# Shaping a minibinder against L-fuco-beta-pyranose dehydrogenase

The target, a bacterial L-fuco-beta-pyranose dehydrogenase: MLSGKSVLITGAGSGIGRALTLALAQEEASLHLVGRNEAALAELARRARSWGAEARTYTLELTDDGAVRAFAGAFSVPLDILVHSAGMVALGTVKDADIDDFDAQYRLNVRAPYLLTQLFLGRLEQVKGQVVFLNSGAGLTARANWSAYAASKHALKAVADSLRDELRGTGVRVLSVYPGRTASPMQASVHKQEGKPYDPAKFVQPEDVAATIVSALSLPPTAEVTDVSVRPPG

The starting binder, 79 residues long: SDEEWDEAVEEFFDDMWEILSEFFDDDFGLFKEDDGDHVIFYLYVGGEITKRSIKRGESLDPLDEIENFFLNLLNEYFN

A model of the two together, with the target as the first chain:
Amino acid sequence: MLSGKSVLITGAGSGIGRALTLALAQEEASLHLVGRNEAALAELARRARSWGAEARTYTLELTDDGAVRAFAGAFSVPLDILVHSAGMVALGTVKDADIDDFDAQYRLNVRAPYLLTQLFLGRLEQVKGQVVFLNSGAGLTARANWSAYAASKHALKAVADSLRDELRGTGVRVLSVYPGRTASPMQASVHKQEGKPYDPAKFVQPEDVAATIVSALSLPPTAEVTDVSVRPPG
Amino acid sequence: SDEEWDEAVEEFFDDMWEILSEFFDDDFGLFKEDDGDHVIFYLYVGGEITKRSIKRGESLDPLDEIENFFLNLLNEYFN
Repeated sequence: MLSGKSVLITGAGSGIGRALTLALAQEEASLHLVGRNEAALAELARRARSWGAEARTYTLELTDDGAVRAFAGAFSVPLDILVHSAGMVALGTVKDADIDDFDAQYRLNVRAPYLLTQLFLGRLEQVKGQVVFLNSGAGLTARANWSAYAASKHALKAVADSLRDELRGTGVRVLSVYPGRTASPMQASVHKQEGKPYDPAKFVQPEDVAATIVSALSLPPTAEVTDVSVRPPG
Repeated sequence: SDEEWDEAVEEFFDDMWEILSEFFDDDFGLFKEDDGDHVIFYLYVGGEITKRSIKRGESLDPLDEIENFFLNLLNEYFN
């Protein structure tokens, strides 16, 4: 039962974050939607509210520490669930990749969720809440052209695993989600970077990932789903 | 119109963010909250959070006052 639960979702305006927001709105959760794309957030919030959910949007850059600290300091309601769904991908070989893309992926995919979790962890402990890290199959294996992205997602896995171990006995649960290639703007960008046509019907649908997350979040406090992978069959 | 209202608010926030981004570090931050009834602008300066709001669908005149207030805070912090 997620009705009335306070959920903070980064990267809410697109992809899995958007699908998860809509799934949680149907559960009548109280939604706090964080992103940079104001129009996408406003549309999403209107849709969530039309289904009876409470929704607020917060426009901020997650790699701007001052804004993130101000946001956390101003956030005055309890927080039951923190979802890290923001991320970026830039492909390249180790030999030729732009080193600035390496830094950007680390800052957004690893450092931003680390800081945000740090700032909210005390509040999550007070209510025995949950943290969700949207990872990737690239957090478990690494392939040619994916080195910087995979490095960031492997690092995110290490953060989540370490955090889960530290939280033993507190009642706070940590879920890592490893989607395969999912129909999304990120996947369209990946196909463009690879020089390939994009057919979204061939990939994991973000709604299916969202449904899986909602199911895990809905378990009683006696159960913790630690890791889940969602990929195309075959 | 409602669309013109939203566009003006978004433009105001983007303009303020662009100005303040030249100063951004741990001591400065700007973000915006929309709770469905109000849009609330938050400015973080030197460990203090200041907020100002406008009610959705009402006069945009307060945006000028909010801008002046935030810019004055910035000037006071640096001078």

The target site centres on a strand, A55 to L60, and a neighbouring helix bearing G66, A70, F71 and A74. Charged target residues, including E38, R56, E61, D64 and D65, surround it.

Every structure here is a computed model, and every binding outcome is predicted from such models rather than measured. Each step alters the reference, the best design so far, and is compared with it. Substitutions are always in the binder.

## The sheet facing the target helix

Step 1. Binder Y44, on strand 2, rests against target G66 and A70. If the budget covers only variants that improve binding, does Y44K qualify?

Prediction: It qualifies; modelled binding goes up, and Y44K enters the reference. K44 touches only A70. Elsewhere, binder W17 gains a hydrogen bond to target D64, binder D26 forms a salt bridge with target R69, and binder F31 leaves target L60. Replacing the rigid ring with a flexible chain may let the binder settle differently.

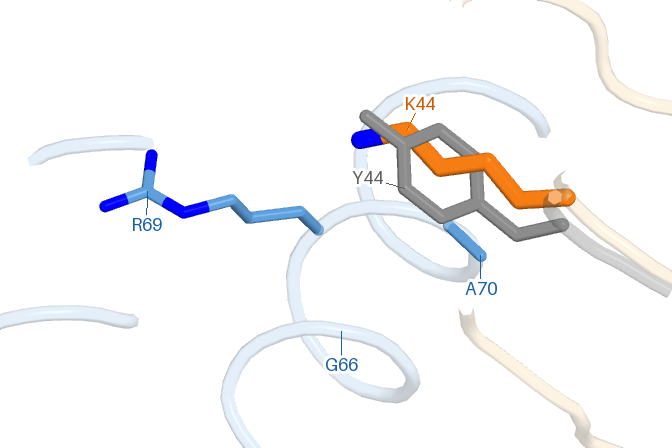
Y44K beside target G66, R69 and A70, with the old side chain gray, the new one orange and target residues blue. In every panel, a dashed line is a polar contact in that particular model; the text counts only contacts that most of the models share.

Step 2. Binder F31, on strand 1, now nestles among target Y58, A70, F71 and A74. Would F31I help or hurt the interaction?

Prediction: Hurt, badly. The model finds no reliable placement for the binder. Isoleucine is hydrophobic too, but its short, branched shape probably cannot replace the flat ring.

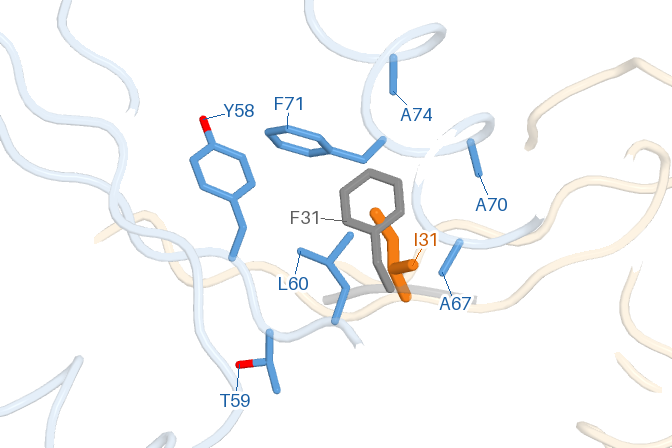
F31I overlaid on the reference pose, among target residues including Y58, A70, F71 and A74.

Step 3. Binder Y42, on strand 2, covers target A74. Would Y42K count as an affinity-maturing substitution?

Prediction: No, it sharply erodes predicted affinity, and the binding mode becomes uncertain. A charged, flexible lysine is likely a poor cover for alanine's methyl group.

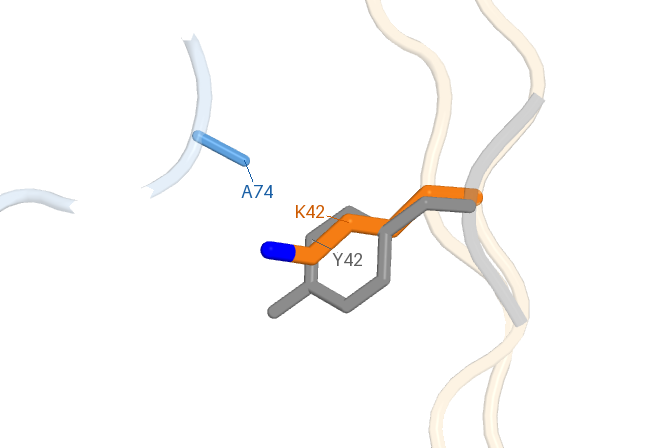
Y42K overlaid on the reference pose, beside target A74.

Step 4. Binder F28, on strand 1, grazes target G66 and A67. Binder D35, in a loop, forms a salt bridge with target R56, and binder K44 meets target A70. With F28Y, D35Q and K44E together, is binding increased, decreased or unchanged?

Prediction: Greatly decreased, with no dependable model of the complex. Removing the charge that pairs with R56 or placing an acid against A70 could be responsible, but the effects cannot be separated.

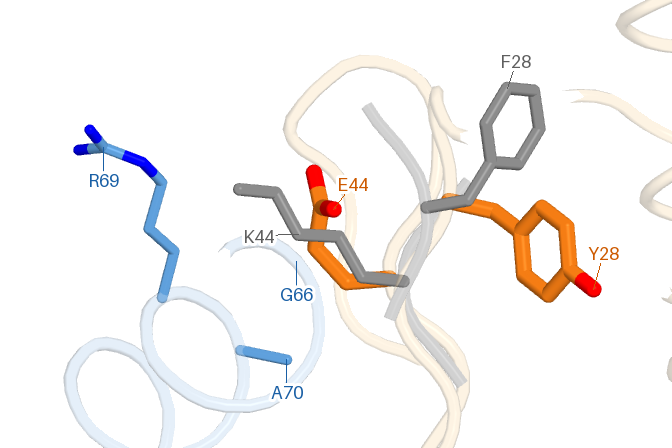
K44E and F28Y on the reference pose, with target G66, R69 and A70.

Step 5. Binder I49, on strand 3, lies against target A70 and G73. Put plainly, does I49E help or harm binding?

Prediction: It harms computed binding severely, and no clear docking emerges. These small, uncharged target residues probably offer nothing to compensate a carboxylate for losing its water.

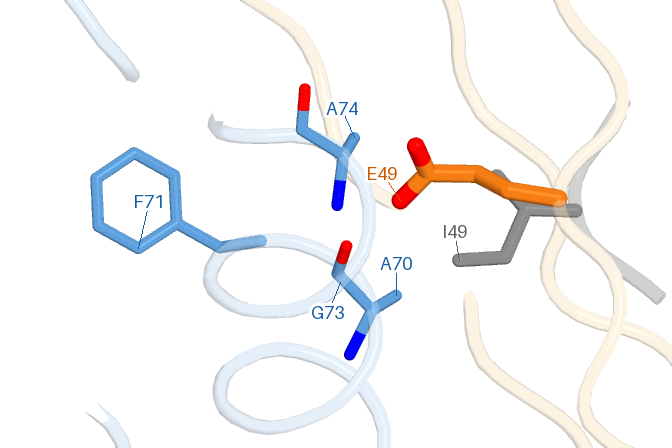
I49E on the reference pose, with target A70, F71, G73 and A74.

## The paired strands and their neighbours

Step 6. Binder E33, on strand 1, forms a salt bridge with target R56 and leans on Y58. How does binding shift, if at all, with E33D?

Prediction: It shifts far downward, leaving the modelled contacts unresolved. The charge is preserved, so aspartate's shorter reach or its weaker preference for strands is the likelier cause.

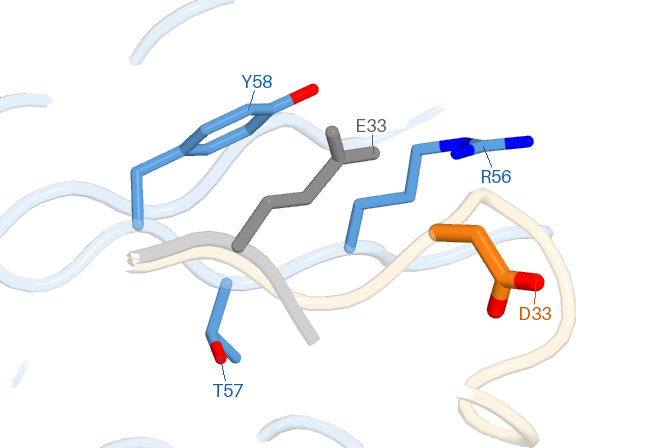
E33D on the reference pose, with target R56, T57 and Y58.

Step 7. Binder D34, on strand 1, shares a backbone hydrogen bond with target T57. Does D34H earn a place in a budget reserved for improved binders?

Prediction: It doesn't; expected binding drops steeply, and the binder's position is uncertain. A backbone bond does not directly involve the side chain, so the contacts leave this unexplained.

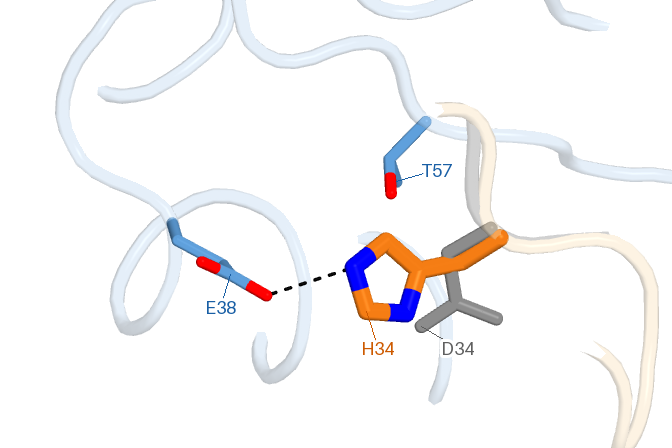
D34H with target E38 and T57.

Step 8. Binder L30, on strand 1, brushes target A67, while binder D34 pairs with target T57 and binder Y42 covers target A74. Would L30Y, D34T and Y42M together help or hurt?

Prediction: Hurt, by a wide margin, with no trustworthy modelled arrangement. Threonine usually suits strands, yet the combination fares poorly, and no single substitution can be blamed.

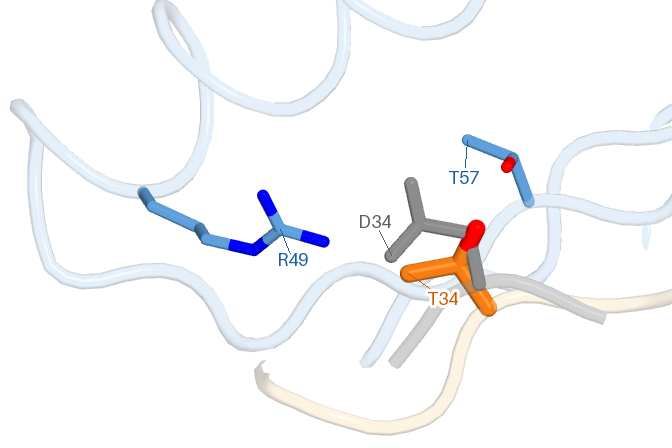
D34T on the reference pose, with target R49 and T57.

Step 9. On binder helix 1, E10 presses against the like-charged target E38, and F13 touches target T59. Binder K32, on strand 1, forms a salt bridge with E38 and hydrogen bonds with T59. Would E10N, F13D and K32S mature affinity?

Prediction: No, computed affinity erodes heavily, and the complex is poorly defined. Losing the ring and the lysine's charge may outweigh any relief from repulsion.

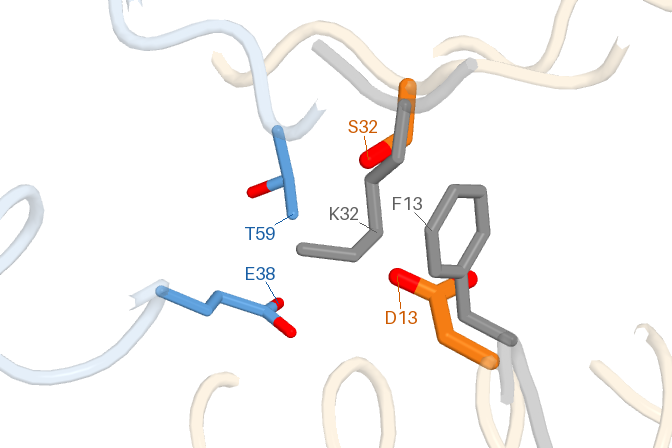
K32S and F13D with target E38 and T59.

Step 10. Binder L30 skims target A67, binder K32 engages target E38 and T59, and binder I49 meets target A70 and G73. Do L30I, K32R and I49M leave binding increased, decreased or unchanged?

Prediction: Strongly decreased; the model cannot place the binder reliably. Each substitution keeps its chemical class, which suggests that shape matters at one or more of these positions.

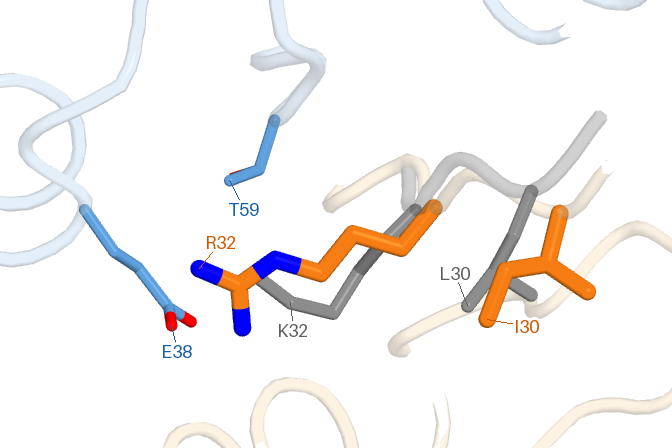
K32R and L30I on the reference pose, with target E38 and T59.

## The charged rim and the hydrophobic centre

Step 11. Binder E10 sits against the acidic target E38, and binder F28 lightly contacts target G66 and A67. In plain terms, do E10S and F28L help or harm?

Prediction: They help modelled binding, and both join the reference. S10 hydrogen bonds to E38, while L28 stays peripheral. Binder W17 gains contact with target E61 and binder I49 with target A74, though binder F24 leaves target D64. Trading repulsion for a hydrogen bond is a plausible reason, but F28L may also contribute.

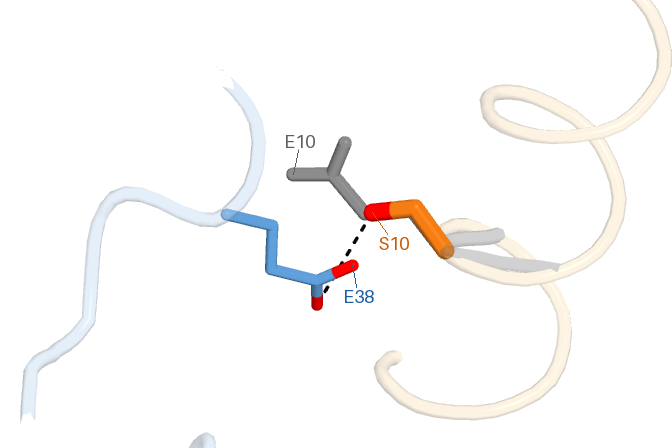
E10S with target E38.

Step 12. Binder S10 now hydrogen bonds to target E38, and binder F31 sits among target Y58, A70, F71 and A74. Which way, if any, does binding shift with S10E and F31W?

Prediction: Steeply downward, with no convincing computed complex. An acid returns beside E38, and tryptophan may be too large for the pocket; either could matter.

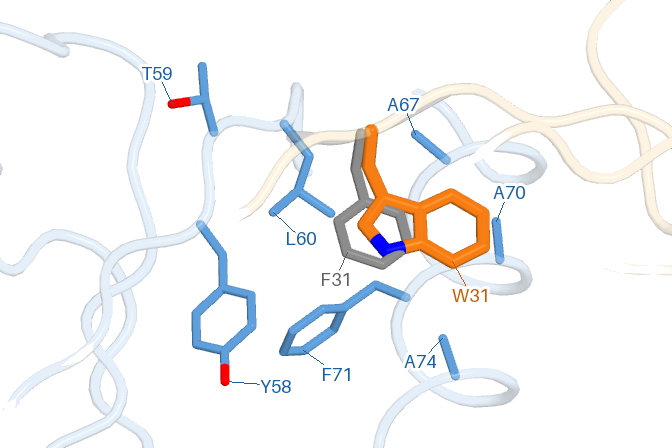
F31W on the reference pose, among target residues including Y58, L60, A70 and F71.

Step 13. Binder W17, on helix 1, touches target E61 and hydrogen bonds to D64. Binder E33 and D34 run along target R56, T57 and Y58. If only improved binding merits the expense, do W17N, E33D and D34Q qualify?

Prediction: They don't; expected binding falls a long way, and the placement is unresolved. E33D is damaging alone, so this says little about its companions.

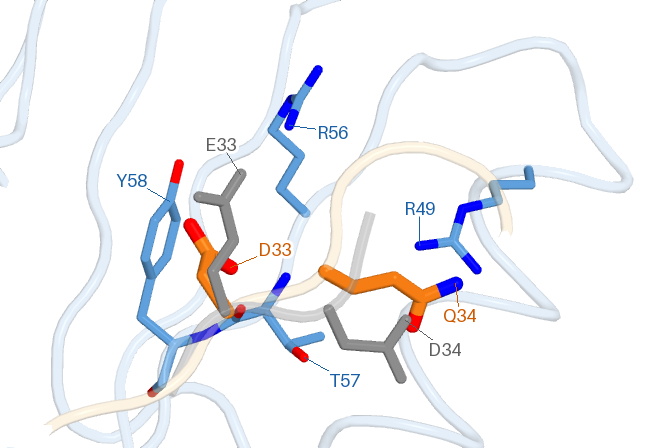
E33D and D34Q on the reference pose, with target R49, R56, T57 and Y58.

Step 14. Binder D14, on helix 1, lies near the like charge of target E38, and binder E33 engages target R56 and Y58. Would D14Q and E33L help or hurt?

Prediction: Neither, really; modelled binding is about level, and the reference stands. Q14 hydrogen bonds to E38, and L33 lies against R56 and Y58. The salt bridges from binder positions 33 and 35 to R56 disappear, and binder I49 leaves target A74. Gains may offset losses, or reach may matter more than charge at position 33.

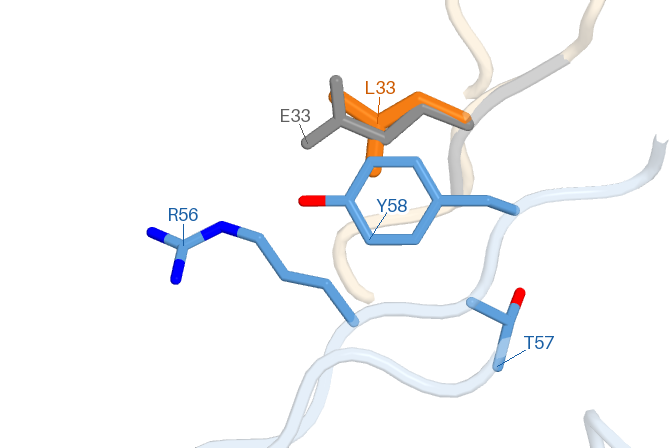
E33L with target R56, T57 and Y58.

Step 15. Binder L20, on helix 1, has no consistent target contact, and binder K44 touches target A70. Would L20F with K44Y be affinity-maturing?

Prediction: No, predicted affinity erodes. F20 makes no lasting contact, and Y44 again meets target G66 and A70. Binder W17 loses its bond to target D64, which binder F24 touches again, and binder F31 trades target Y58 and A74 for L60. This partial reversal of step 1 points to tyrosine, although L20F is not tested alone.

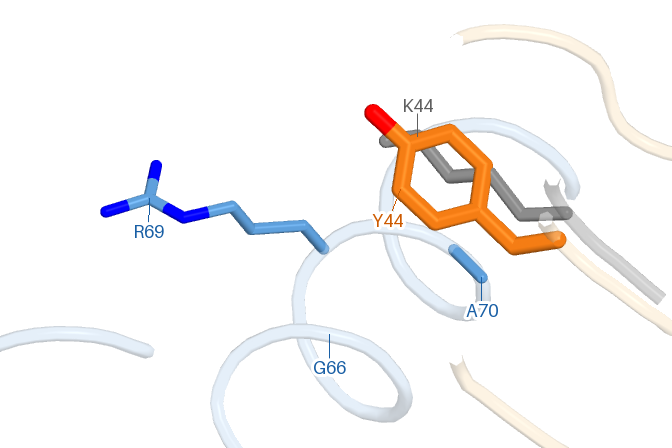
K44Y with target G66, R69 and A70.

Step 16. Binder D26, in a loop, sits near another acid, target D65. With D26K, is binding increased, decreased or unchanged?

Prediction: Essentially unchanged in the model, so the reference keeps D26. K26 only skirts target G66 and R69, probably too loosely for the charge reversal to pay off.

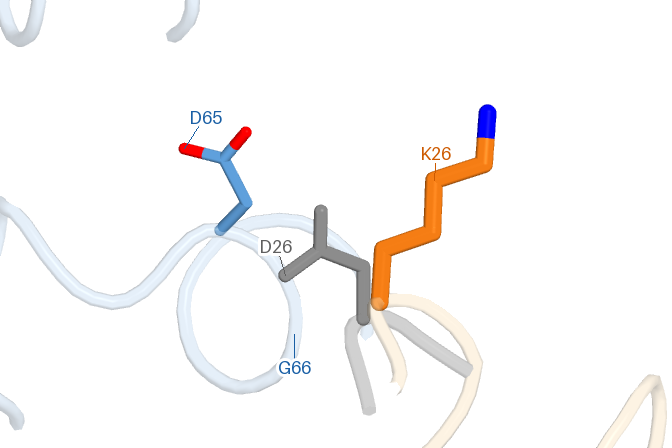
D26K with target D65 and G66.

Step 17. Binder W17 contacts target E61 and D64, while binder F31 lies between the target's strand and helix. Simply put, do W17F and F31G help or harm?

Prediction: They do great harm to computed binding, leaving no credible bound arrangement. Glycine probably empties the pocket and loosens strand 1, and phenylalanine lacks tryptophan's hydrogen bond donor. Their separate costs are unknown.

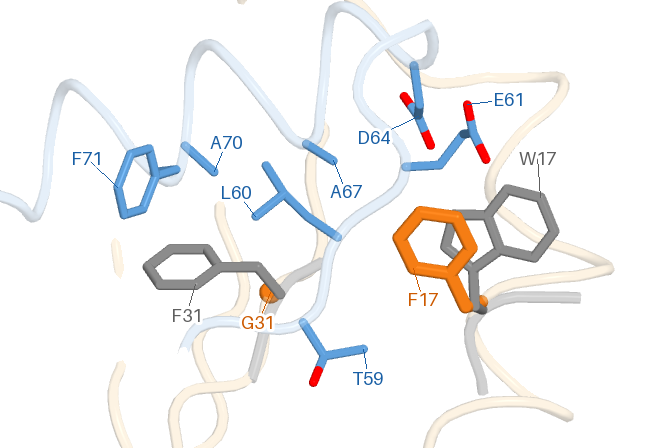
F31G and W17F on the reference pose, among target residues including E61, D64, A70 and F71.

Step 18. On binder helix 1, F12 has no regular target partner, F13 touches target T59, and D14 lies near target E38. How does binding shift, if at all, with F12L, F13Y and D14H?

Prediction: Modelled binding shifts upward, and all three enter the reference. H14 hydrogen bonds to E38, Y13 keeps the T59 contact, and L12 still has no regular partner. Binder K32 also nestles against E38. Replacing an acid with a donor plausibly helps, though no substitution is isolated.

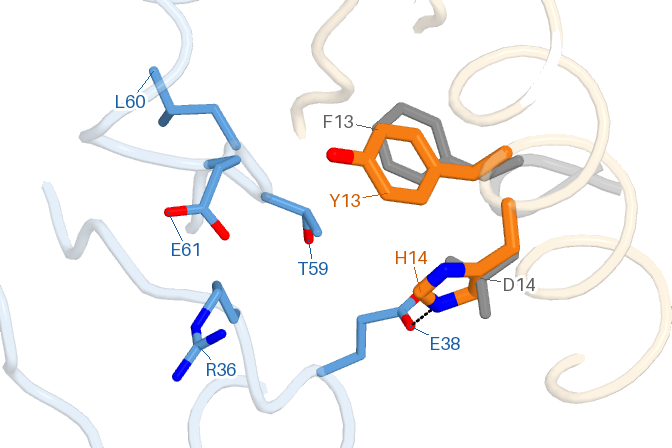
F13Y and D14H with target R36, E38, T59, L60 and E61.

## What this target wants from a binder

The best design overall comes from step 18. It carries E10S, F12L, F13Y, D14H, F28L and Y44K, has a confidently modelled interface, and is predicted to bind far better than the start.

Its sequence: SDEEWDEAVSELYHDMWEILSEFFDDDLGLFKEDDGDHVIFYLKVGGEITKRSIKRGESLDPLDEIENFFLNLLNEYFN

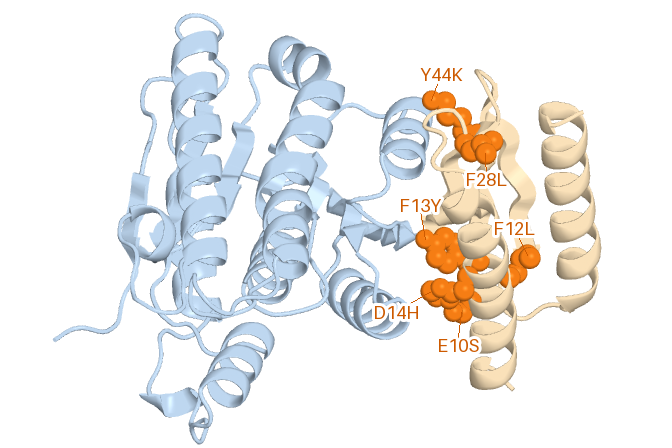
The whole final complex, with the target pale blue, the binder pale orange and side chains that differ from the start shown as orange spheres.

At the centre, the predictions favor phenylalanine at binder position 31, fitted among target Y58, L60, A70, F71 and A74. Binder Y42 and I49 extend that nonpolar cover over the target helix, while position 44 does better with lysine than tyrosine.

Along the target strand, they favor backbone pairing from binder K32 and D34 to target T59 and T57. Salt bridges link binder K32 to target E38, and binder E33 and D35 to target R56. Position 33 appears to need a strand-compatible side chain that reaches target Y58, with leucine tolerated alongside D14Q.

At the acidic rim, they favor neutral hydrogen bond donors at binder positions 10 and 14 facing target E38, a ring at 13 against target T59, and W17 against target E61 and D64, although this evidence comes from combined substitutions.

The predictions argue against reshaping binder F31, putting lysine at 42 or glutamate at 49, shortening E33 to aspartate, or assuming that D34 is freely replaceable because its contact runs through the backbone.